Scientist: The target is a TIGR03936 family radical SAM-associated protein from an Omnitrophica bacterium: MVERIQLRVRFMKTGLMRYISHLDFVRLMHRVLRRAEIPYALTCGFNRHPKIKFGPALKLGKEGEVETTFFLASRVDADEFKKKMEGQLTNDIRIVDIFYEK

The starting nanobody, numbered sequentially, is: QVQLQESGGGVVGPGGSLRLACAFSGRTSLIFFQAWFRQTPGEERDFVAAINRETGRTSYGDFVEGRFTITRDNAKNTVNLQMNFLKPEDTADYYCAALVFTRGGGFKPYWGQGTQVTVSS

Computed backbone of the complex, before any changes:
């Protein structure tokens, strides 16, 4: 049976990050995952990319938290995931909560 | 490693037009997000417009109401703000900003020094 590995991450968006569109935020996260060398799972279908579930987007310019669920191909220690991801980010987008689903 | 310089500010009557430019120099190939903000003395900066360098997607602050247009000129390495139907409320210092990927990972914000726009009757 294929293991489902879902890592739920809450990001705080501040500064200029408040003005990145949702689509551009998605593209940024794809870049961050690849550069951080996270063992992400891929979507099914023709054009495969990292499998990520995004929670509700904030209103443009609003500071706040956004939820993102990363689907992984293998388990990664949560603290190590945080360290690797934050090396590819700035203070204007920070991980404020992280846990595995279920 | 990136420098931003605004130009094109000035004085104009209500209903008039101005075109601002933000010139980028340095490692401009690492820029992925460019924006304009404005500020009046004693107030926080207001978002005016943004353009994603990679995708070309644009967004605008609510007060713009279709009056301003942000564009990118890759040949001149500039981002421009065409401002039409100007109102006295548009009087402010206008700043350009950018998000720039760093060599070691992550990205940083950069800001220009500003250019004054004054709309007076």
């Amino acid at each position: 049976m294929v293991e489902r590995i879902q890592l739920r991450v809450r990001f705080m968006k501040t500064g200029l990050m408040r003005y990145i569109s949702h689509l551009d935020f998605v593209r940024l996260m794809h870049r961050v995952l690849r550069r951080a060398e996270i063992p992400y799972a891929l979507t099914c279908g023709f054009n495969r990319h990292p499998k990520i579930k995004f929670g509700p987007a904030l209103k443009l310019g609003k500071e706040g938290e956004v939820e993102t669920t990363f689907f992984l191909a293998s388990r990664v220690d949560a603290d190590e995931f945080k360290k690797k991801m934050e090396g590819q980010l700035t203070n204007d987008i920070r991980i404020v909560d992280i846990f595995y689903e279920k | 490693q990136v420098q931003l310089q605004e130009s094109g500010g000035g004085v104009v009557g209500p209903g008039g037009s101005l075109r601002l430019a933000c010139a980028f120099s340095g490692r401009t190939s690492l820029i992925f997000f460019q924006a304009w903000f404005r500020q009046t003395p004693g107030e926080e900066r207001d978002f005016v417009a943004a353009i994603n360098r990679e995708t070309g997607r644009t967004s605008y602050g609510d007060f713009v109401e279709g009056r301003f247009t942000i564009t990118r000129d890759n040949a001149k390495n500039t981002v421009n703000l065409q401002m039409n139907f100007l109102k006295p409320e548009d009087t402010a210092d206008y700043y350009c900003a950018a998000l720039v990927f760093t060599r070691g990972g992550g990205f940083k914000p950069y800001w220009g020094q500003g250019t004054q726009v004054t709309v007076s009757s």

All structures and binding effects here are computed predictions, not measurements.

What happens with Gly105 to Ser and Gly106 to Asn, in the binder's CDR3?

Colleague: Predicted binding is weaker, so the starting design remains the reference. Ser105 only grazes the target's Arg35, Gly87 and Gln88, as glycine does. Asn106 turns a faint contact with Gln88 into packing and a hydrogen bond to its backbone. That gain doesn't explain the decline, and neither replacement can be blamed separately.

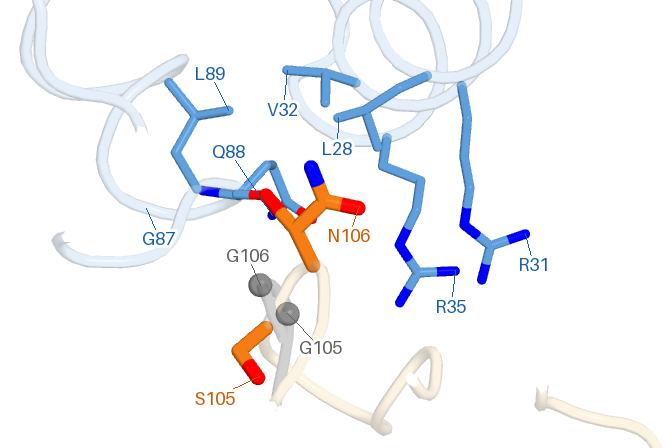
Gly105 to Ser and Gly106 to Asn near target Arg35, Gly87 and Gln88, with old side chains gray, new ones orange and target residues blue. In every panel, a dashed line is a polar contact in that particular model; some don't hold up in repeat predictions, and the text doesn't count them.

Scientist: What about Gly105 to Ile alone?

Colleague: Predicted binding is about the same, and the reference stays. Ile105 merely brushes the target's Gly87. The binder's Phe32 gains packing on Asp24, Arg27 and Arg31, while its Leu99 loses Leu16 and Ile20, and its Phe101 loses Leu28. These shifts may cancel out.

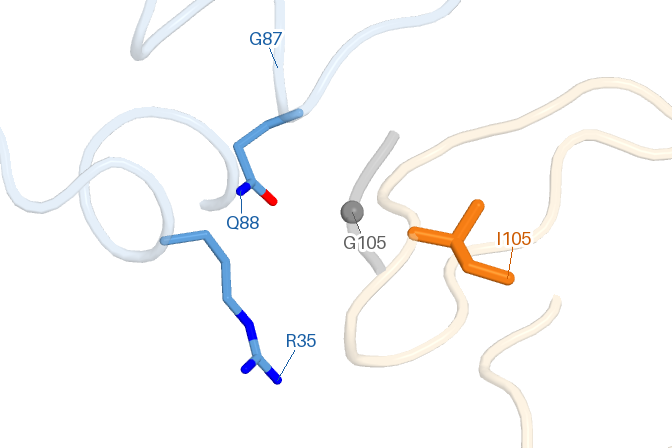
Gly105 to Ile, with target Arg35, Gly87 and Gln88.

Scientist: And Thr102 to Asn, also in CDR3?

Colleague: The modelled interaction gets stronger, and this variant becomes the reference. Threonine has no consistent target contact, whereas Asn102 hydrogen-bonds through its backbone to the target's Arg35. In CDR2, the binder's Glu54 and Arg57 gain salt bridges to Arg31 and Asp24, respectively. Since the new side chain makes none of these bonds, it may act by changing how the loop sits.

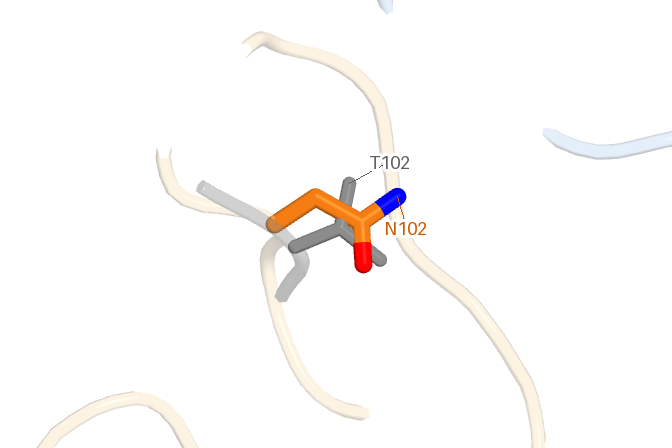
Thr102 to Asn, with no target residue near enough to be drawn.

Scientist: How does Phe101 to His fare alongside Gly106 to Glu?

Colleague: It is far inferior by the score and is dropped. In the reference, Phe101 rests against the target's helical Leu28 and Arg31, and the Gly106 backbone hydrogen-bonds to Gly87 and Gln88. The variant has no reliable modelled placement, so its contacts can't be read. Either a more polar ring or a new charge could be responsible.

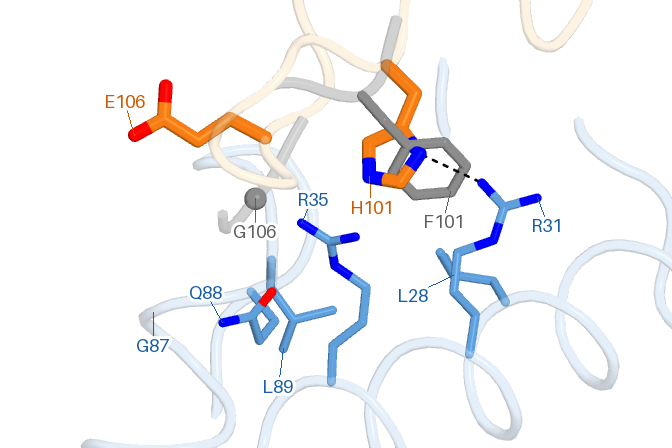
Phe101 to His and Gly106 to Glu, with target Leu28, Arg31, Gly87 and Gln88.

Scientist: Suppose the only replacement is Phe101 to Val?

Colleague: Predicted binding is much weaker, so Phe101 stays. Again the binder cannot be placed with confidence. Valine is hydrophobic but short, which suggests that covering the target's Leu28 and Arg31 takes the reach and flat face of the phenyl ring.

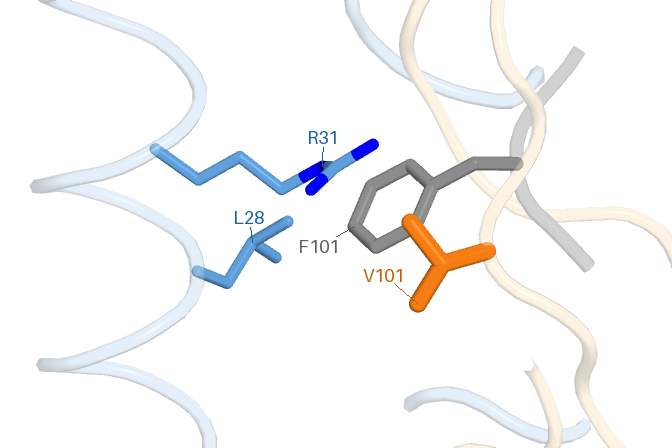
Phe101 to Val, with target Leu28 and Arg31.

Scientist: What does Pro109 to Gly do, later in CDR3?

Colleague: The predicted effect is neutral, and proline is retained. It lies only lightly against the target's Leu16 and Thr90, and glycine keeps a faint contact with Leu16. Neither the ring nor its stiffness seems important here.

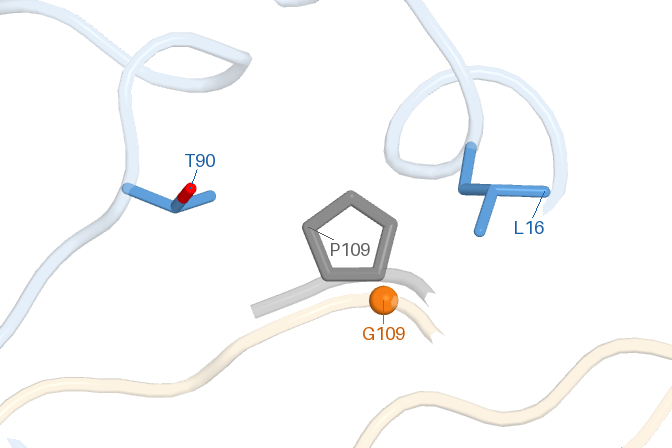
Pro109 to Gly, with target Leu16 and Thr90.

Scientist: In CDR1, what about Phe33 to Tyr?

Colleague: The predicted effect is strongly negative, leaving the reference unchanged. Phe33 packs against the target's Tyr19 and Ile20. Tyrosine keeps Ile20 but trades the Tyr19 packing for a hydrogen bond to that residue's backbone. Perhaps accommodating the hydroxyl in this hydrophobic patch costs more than the bond returns.

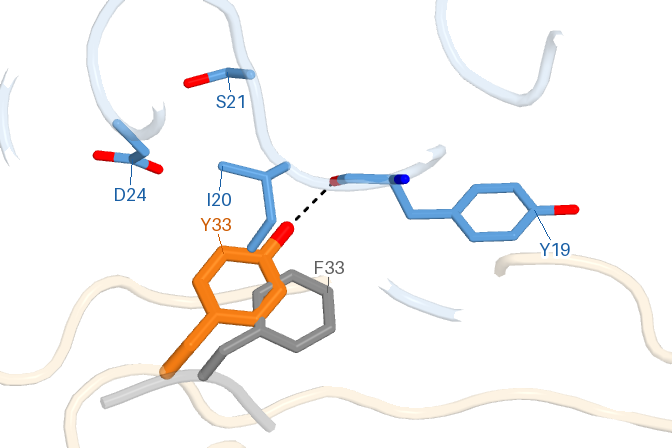
Phe33 to Tyr, with target Tyr19 and Ile20.

Scientist: Back in CDR3, what comes of Gly106 to Pro with Phe107 to Leu?

Colleague: This variant is superior by the score and becomes the reference. Pro106 gives up glycine's backbone bonds and rests on the target's Gln88. Leu107 keeps the packing on Leu28 and Thr90, loses Met17 and Leu89, and forms backbone-to-backbone hydrogen bonds with Gln88 and Thr90. The binder's Phe32 gains Ile20 and Asp24, and its Phe101 gains Arg35, although Asn102 loses its bond to that arginine. Proline may hold the loop in a shape suited to backbone pairing, but the credit belongs to both replacements together.

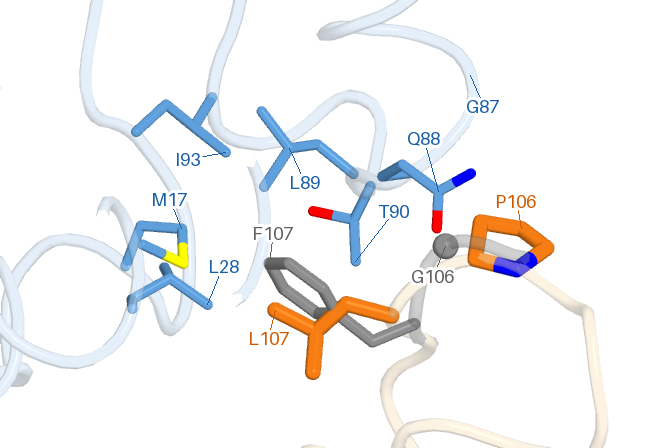
Gly106 to Pro and Phe107 to Leu, with target Met17, Leu28, Gln88 and Thr90.

Scientist: How about Asn52 to Arg in CDR2?

Colleague: The modelled interaction gets weaker, so Asn52 remains. Asparagine packs against the target's Asp24 and hydrogen-bonds to it. Arginine keeps the packing and forms a salt bridge, but the binder's Thr55 loses its contact with Arg27. The longer side chain may nudge CDR2 out of place despite the matching charge.

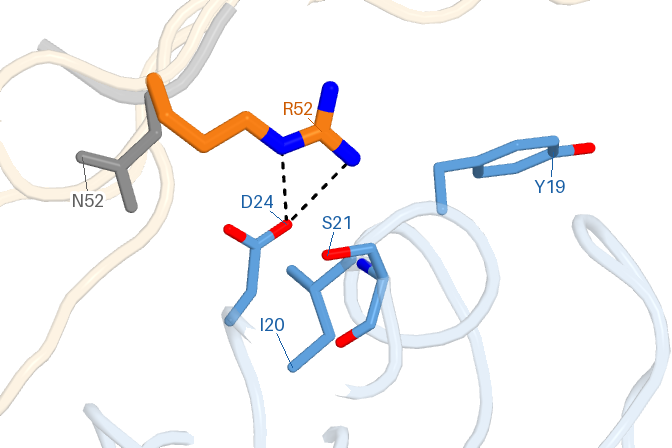
Asn52 to Arg, with target Ser21 and Asp24.

Scientist: What about Leu30 to Val in CDR1?

Colleague: Predicted binding hardly changes, and the reference stands. Leucine lies against the target's Arg31, which the shorter valine scarcely reaches. That packing appears to contribute little.

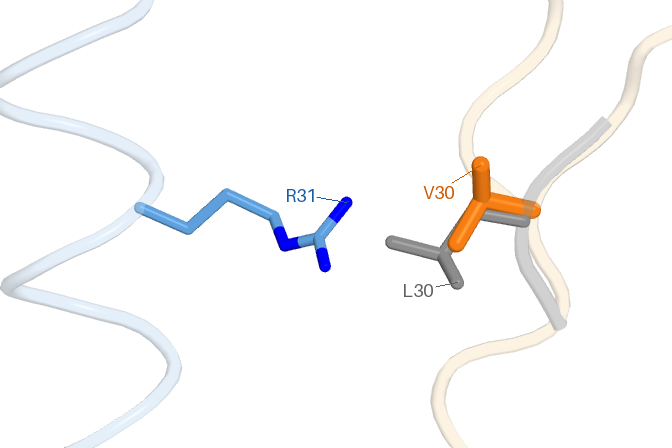
Leu30 to Val, with target Arg31.

Scientist: And Leu30 to Asp?

Colleague: It is level with the reference by the score and isn't adopted. Asp30 exchanges the packing for a salt bridge with the target's Arg31. The attraction may only repay the cost of drawing both charges away from water.

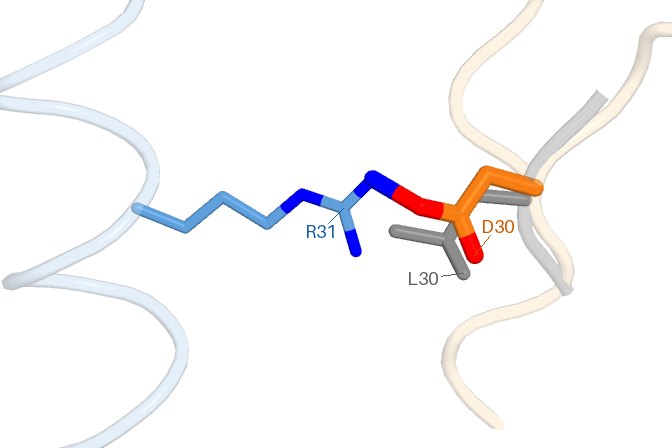
Leu30 to Asp, with target Arg31.

Scientist: Then Leu30 to Ser?

Colleague: The predicted effect is again neutral, so leucine stays. Serine hydrogen-bonds to the target's Arg31. With hydrophobic, charged and polar residues all faring alike, this position looks permissive.

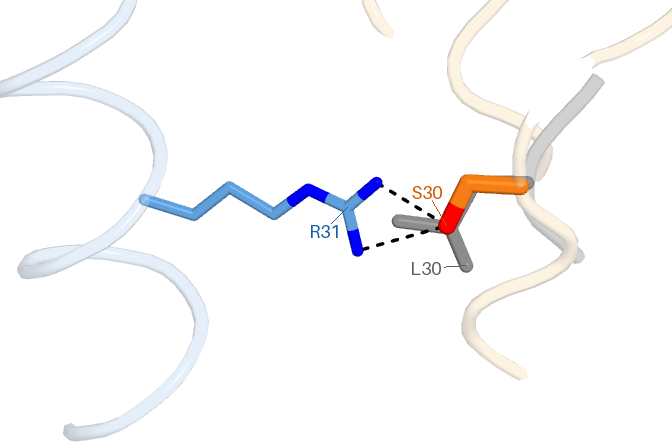
Leu30 to Ser, with target Arg31.

Scientist: What follows from Arg57 to Val in CDR2?

Colleague: The modelled interaction is about as strong, and Arg57 is kept. It packs on the target's Leu23 and forms a salt bridge with Asp24, but also sits near the positive Arg27. Valine only skims Ser21 and Leu23, and the binder's Phe32 loses Ile20. Relief from charge repulsion may offset the lost contacts.

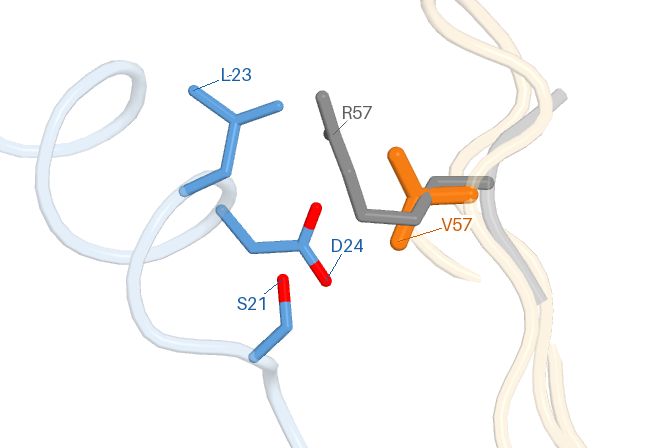
Arg57 to Val, with target Ser21, Leu23 and Asp24.

Scientist: And Phe101 to Ser in CDR3?

Colleague: Predicted binding is far weaker, and the variant is discarded. A hydrogen bond to the target's Arg31 takes the place of ring packing across Leu28, Arg31 and Arg35. The binder also loses Glu54's salt bridge to Arg31 and Leu107's backbone bonds to Gln88 and Thr90. The ring seems to support the surrounding interface, consistent with the valine result.

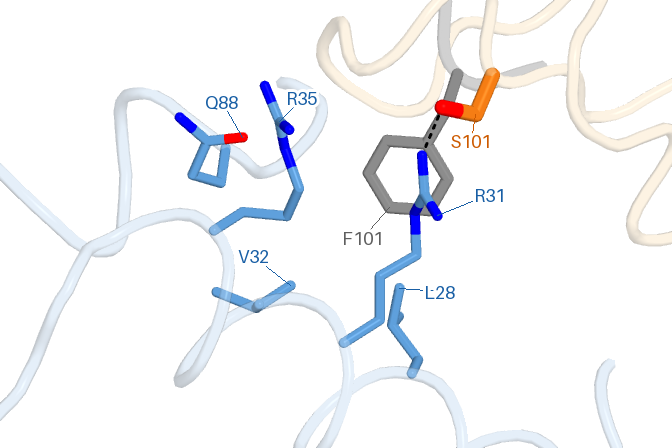
Phe101 to Ser, with target Leu28, Arg31 and Arg35.

Scientist: How does Pro106 to Tyr compare?

Colleague: The predicted effect is large and negative, so proline stays. Tyrosine extends the packing from the target's Gln88 to Leu89. However, the binder's Glu54 loses its salt bridge to Arg31, while Phe101's packing and Gly105's backbone bond to Arg35 both disappear. Added bulk or the loss of proline's constraint may shift the loop.

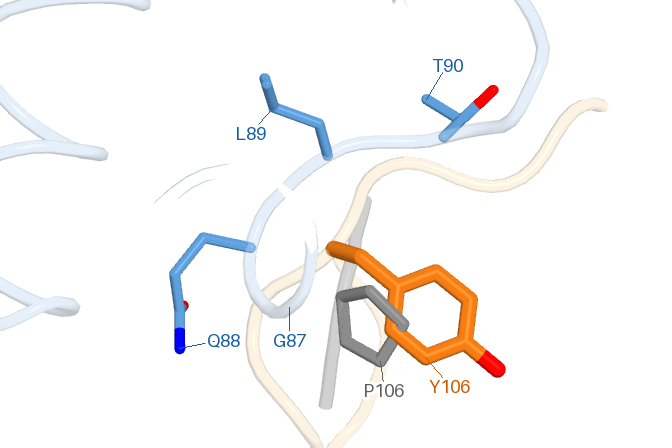
Pro106 to Tyr, with target Gln88 and Leu89.

Scientist: What about Phe33 to Trp in CDR1?

Colleague: Predicted binding is stronger, making this the reference. Tryptophan keeps the packing on the target's Tyr19 and Ile20 and also reaches Leu16. Nearby, the binder's Ala97 loses Leu16, and its Phe32 exchanges Ile20 for Arg27. The broader ring probably covers this hydrophobic patch more fully, which suggests that tyrosine's difficulty is its hydroxyl rather than its size.

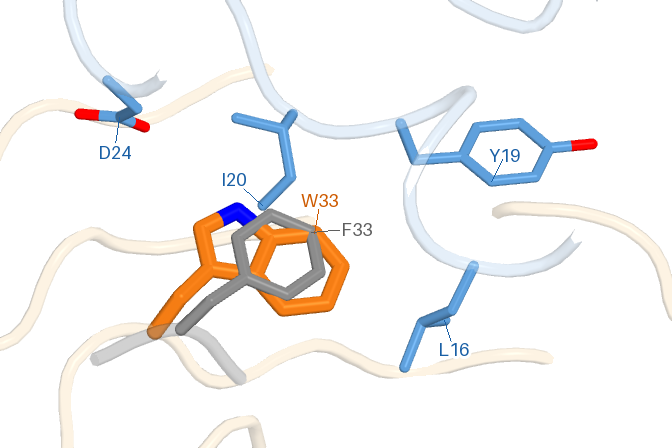
Phe33 to Trp, with target Leu16, Tyr19 and Ile20.

Scientist: And Phe32 to Tyr in CDR1 together with Phe101 to Asp?

Colleague: The modelled interaction gets much weaker, and the reference holds. Tyr32 trades packing on the target's Asp24, Arg27 and Leu28 for an Asp24 backbone bond and contact with Arg31. Asp101 forms salt bridges with Arg31 and Arg35 but gives up the ring's packing on them and on Leu28 and Val32. The binder's Pro106 gains Leu89, while its Leu30 loses Arg31, Leu99 loses Ile20 and Gly105 loses Arg35. Removing Phe101 is a plausible cause given the earlier variants, though Tyr32 may contribute.

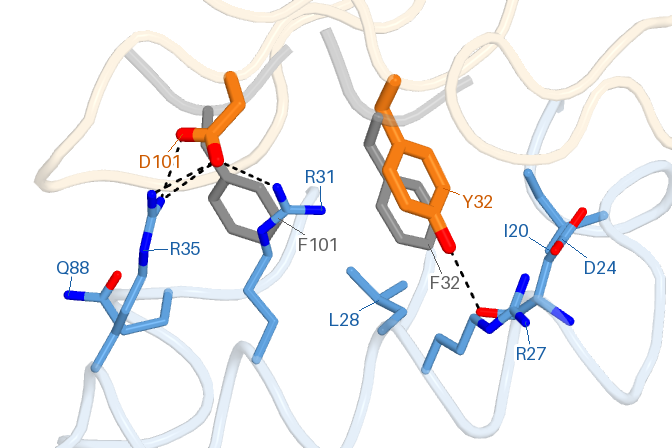
Phe32 to Tyr and Phe101 to Asp, with target Asp24, Leu28, Arg31 and Arg35.

Scientist: Which design comes out best overall?

Colleague: The one carrying Phe33 to Trp, Thr102 to Asn, Gly106 to Pro and Phe107 to Leu. Its predicted binding is far stronger than the starting design's, and its interface is modelled with confidence: QVQLQESGGGVVGPGGSLRLACAFSGRTSLIFWQAWFRQTPGEERDFVAAINRETGRTSYGDFVEGRFTITRDNAKNTVNLQMNFLKPEDTADYYCAALVFNRGGPLKPYWGQGTQVTVSS

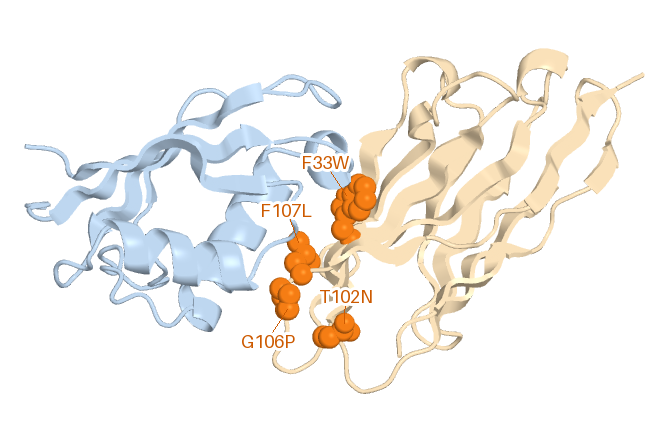
The final complex, with the target pale blue, the binder pale orange and side chains that differ from the start as orange spheres.

Scientist: So what does this target want from a binder?

Colleague: The predictions favor broad aromatic packing in two places. The binder's Phe101 covers the target's Leu28, Arg31, Val32 and Arg35, and its Trp33 covers Leu16, Tyr19 and Ile20. Framework residues Phe37, Phe47 and Trp111 add contacts around the latter patch, though none is varied here.

In CDR3, they favor Asn102 and the combination of Pro106 with Leu107, whose backbone pairs with the target's Gln88 and Thr90. In CDR2, compact Asn52 suits the target's Asp24. Binder positions 30, 57 and 109 tolerate the replacements tried, as does 105 with isoleucine.

The predictions argue against small or polar residues at 101, tyrosine at 33 or 106, and arginine at 52. On this surface, a new hydrogen bond or salt bridge is not expected to make up for lost aromatic packing.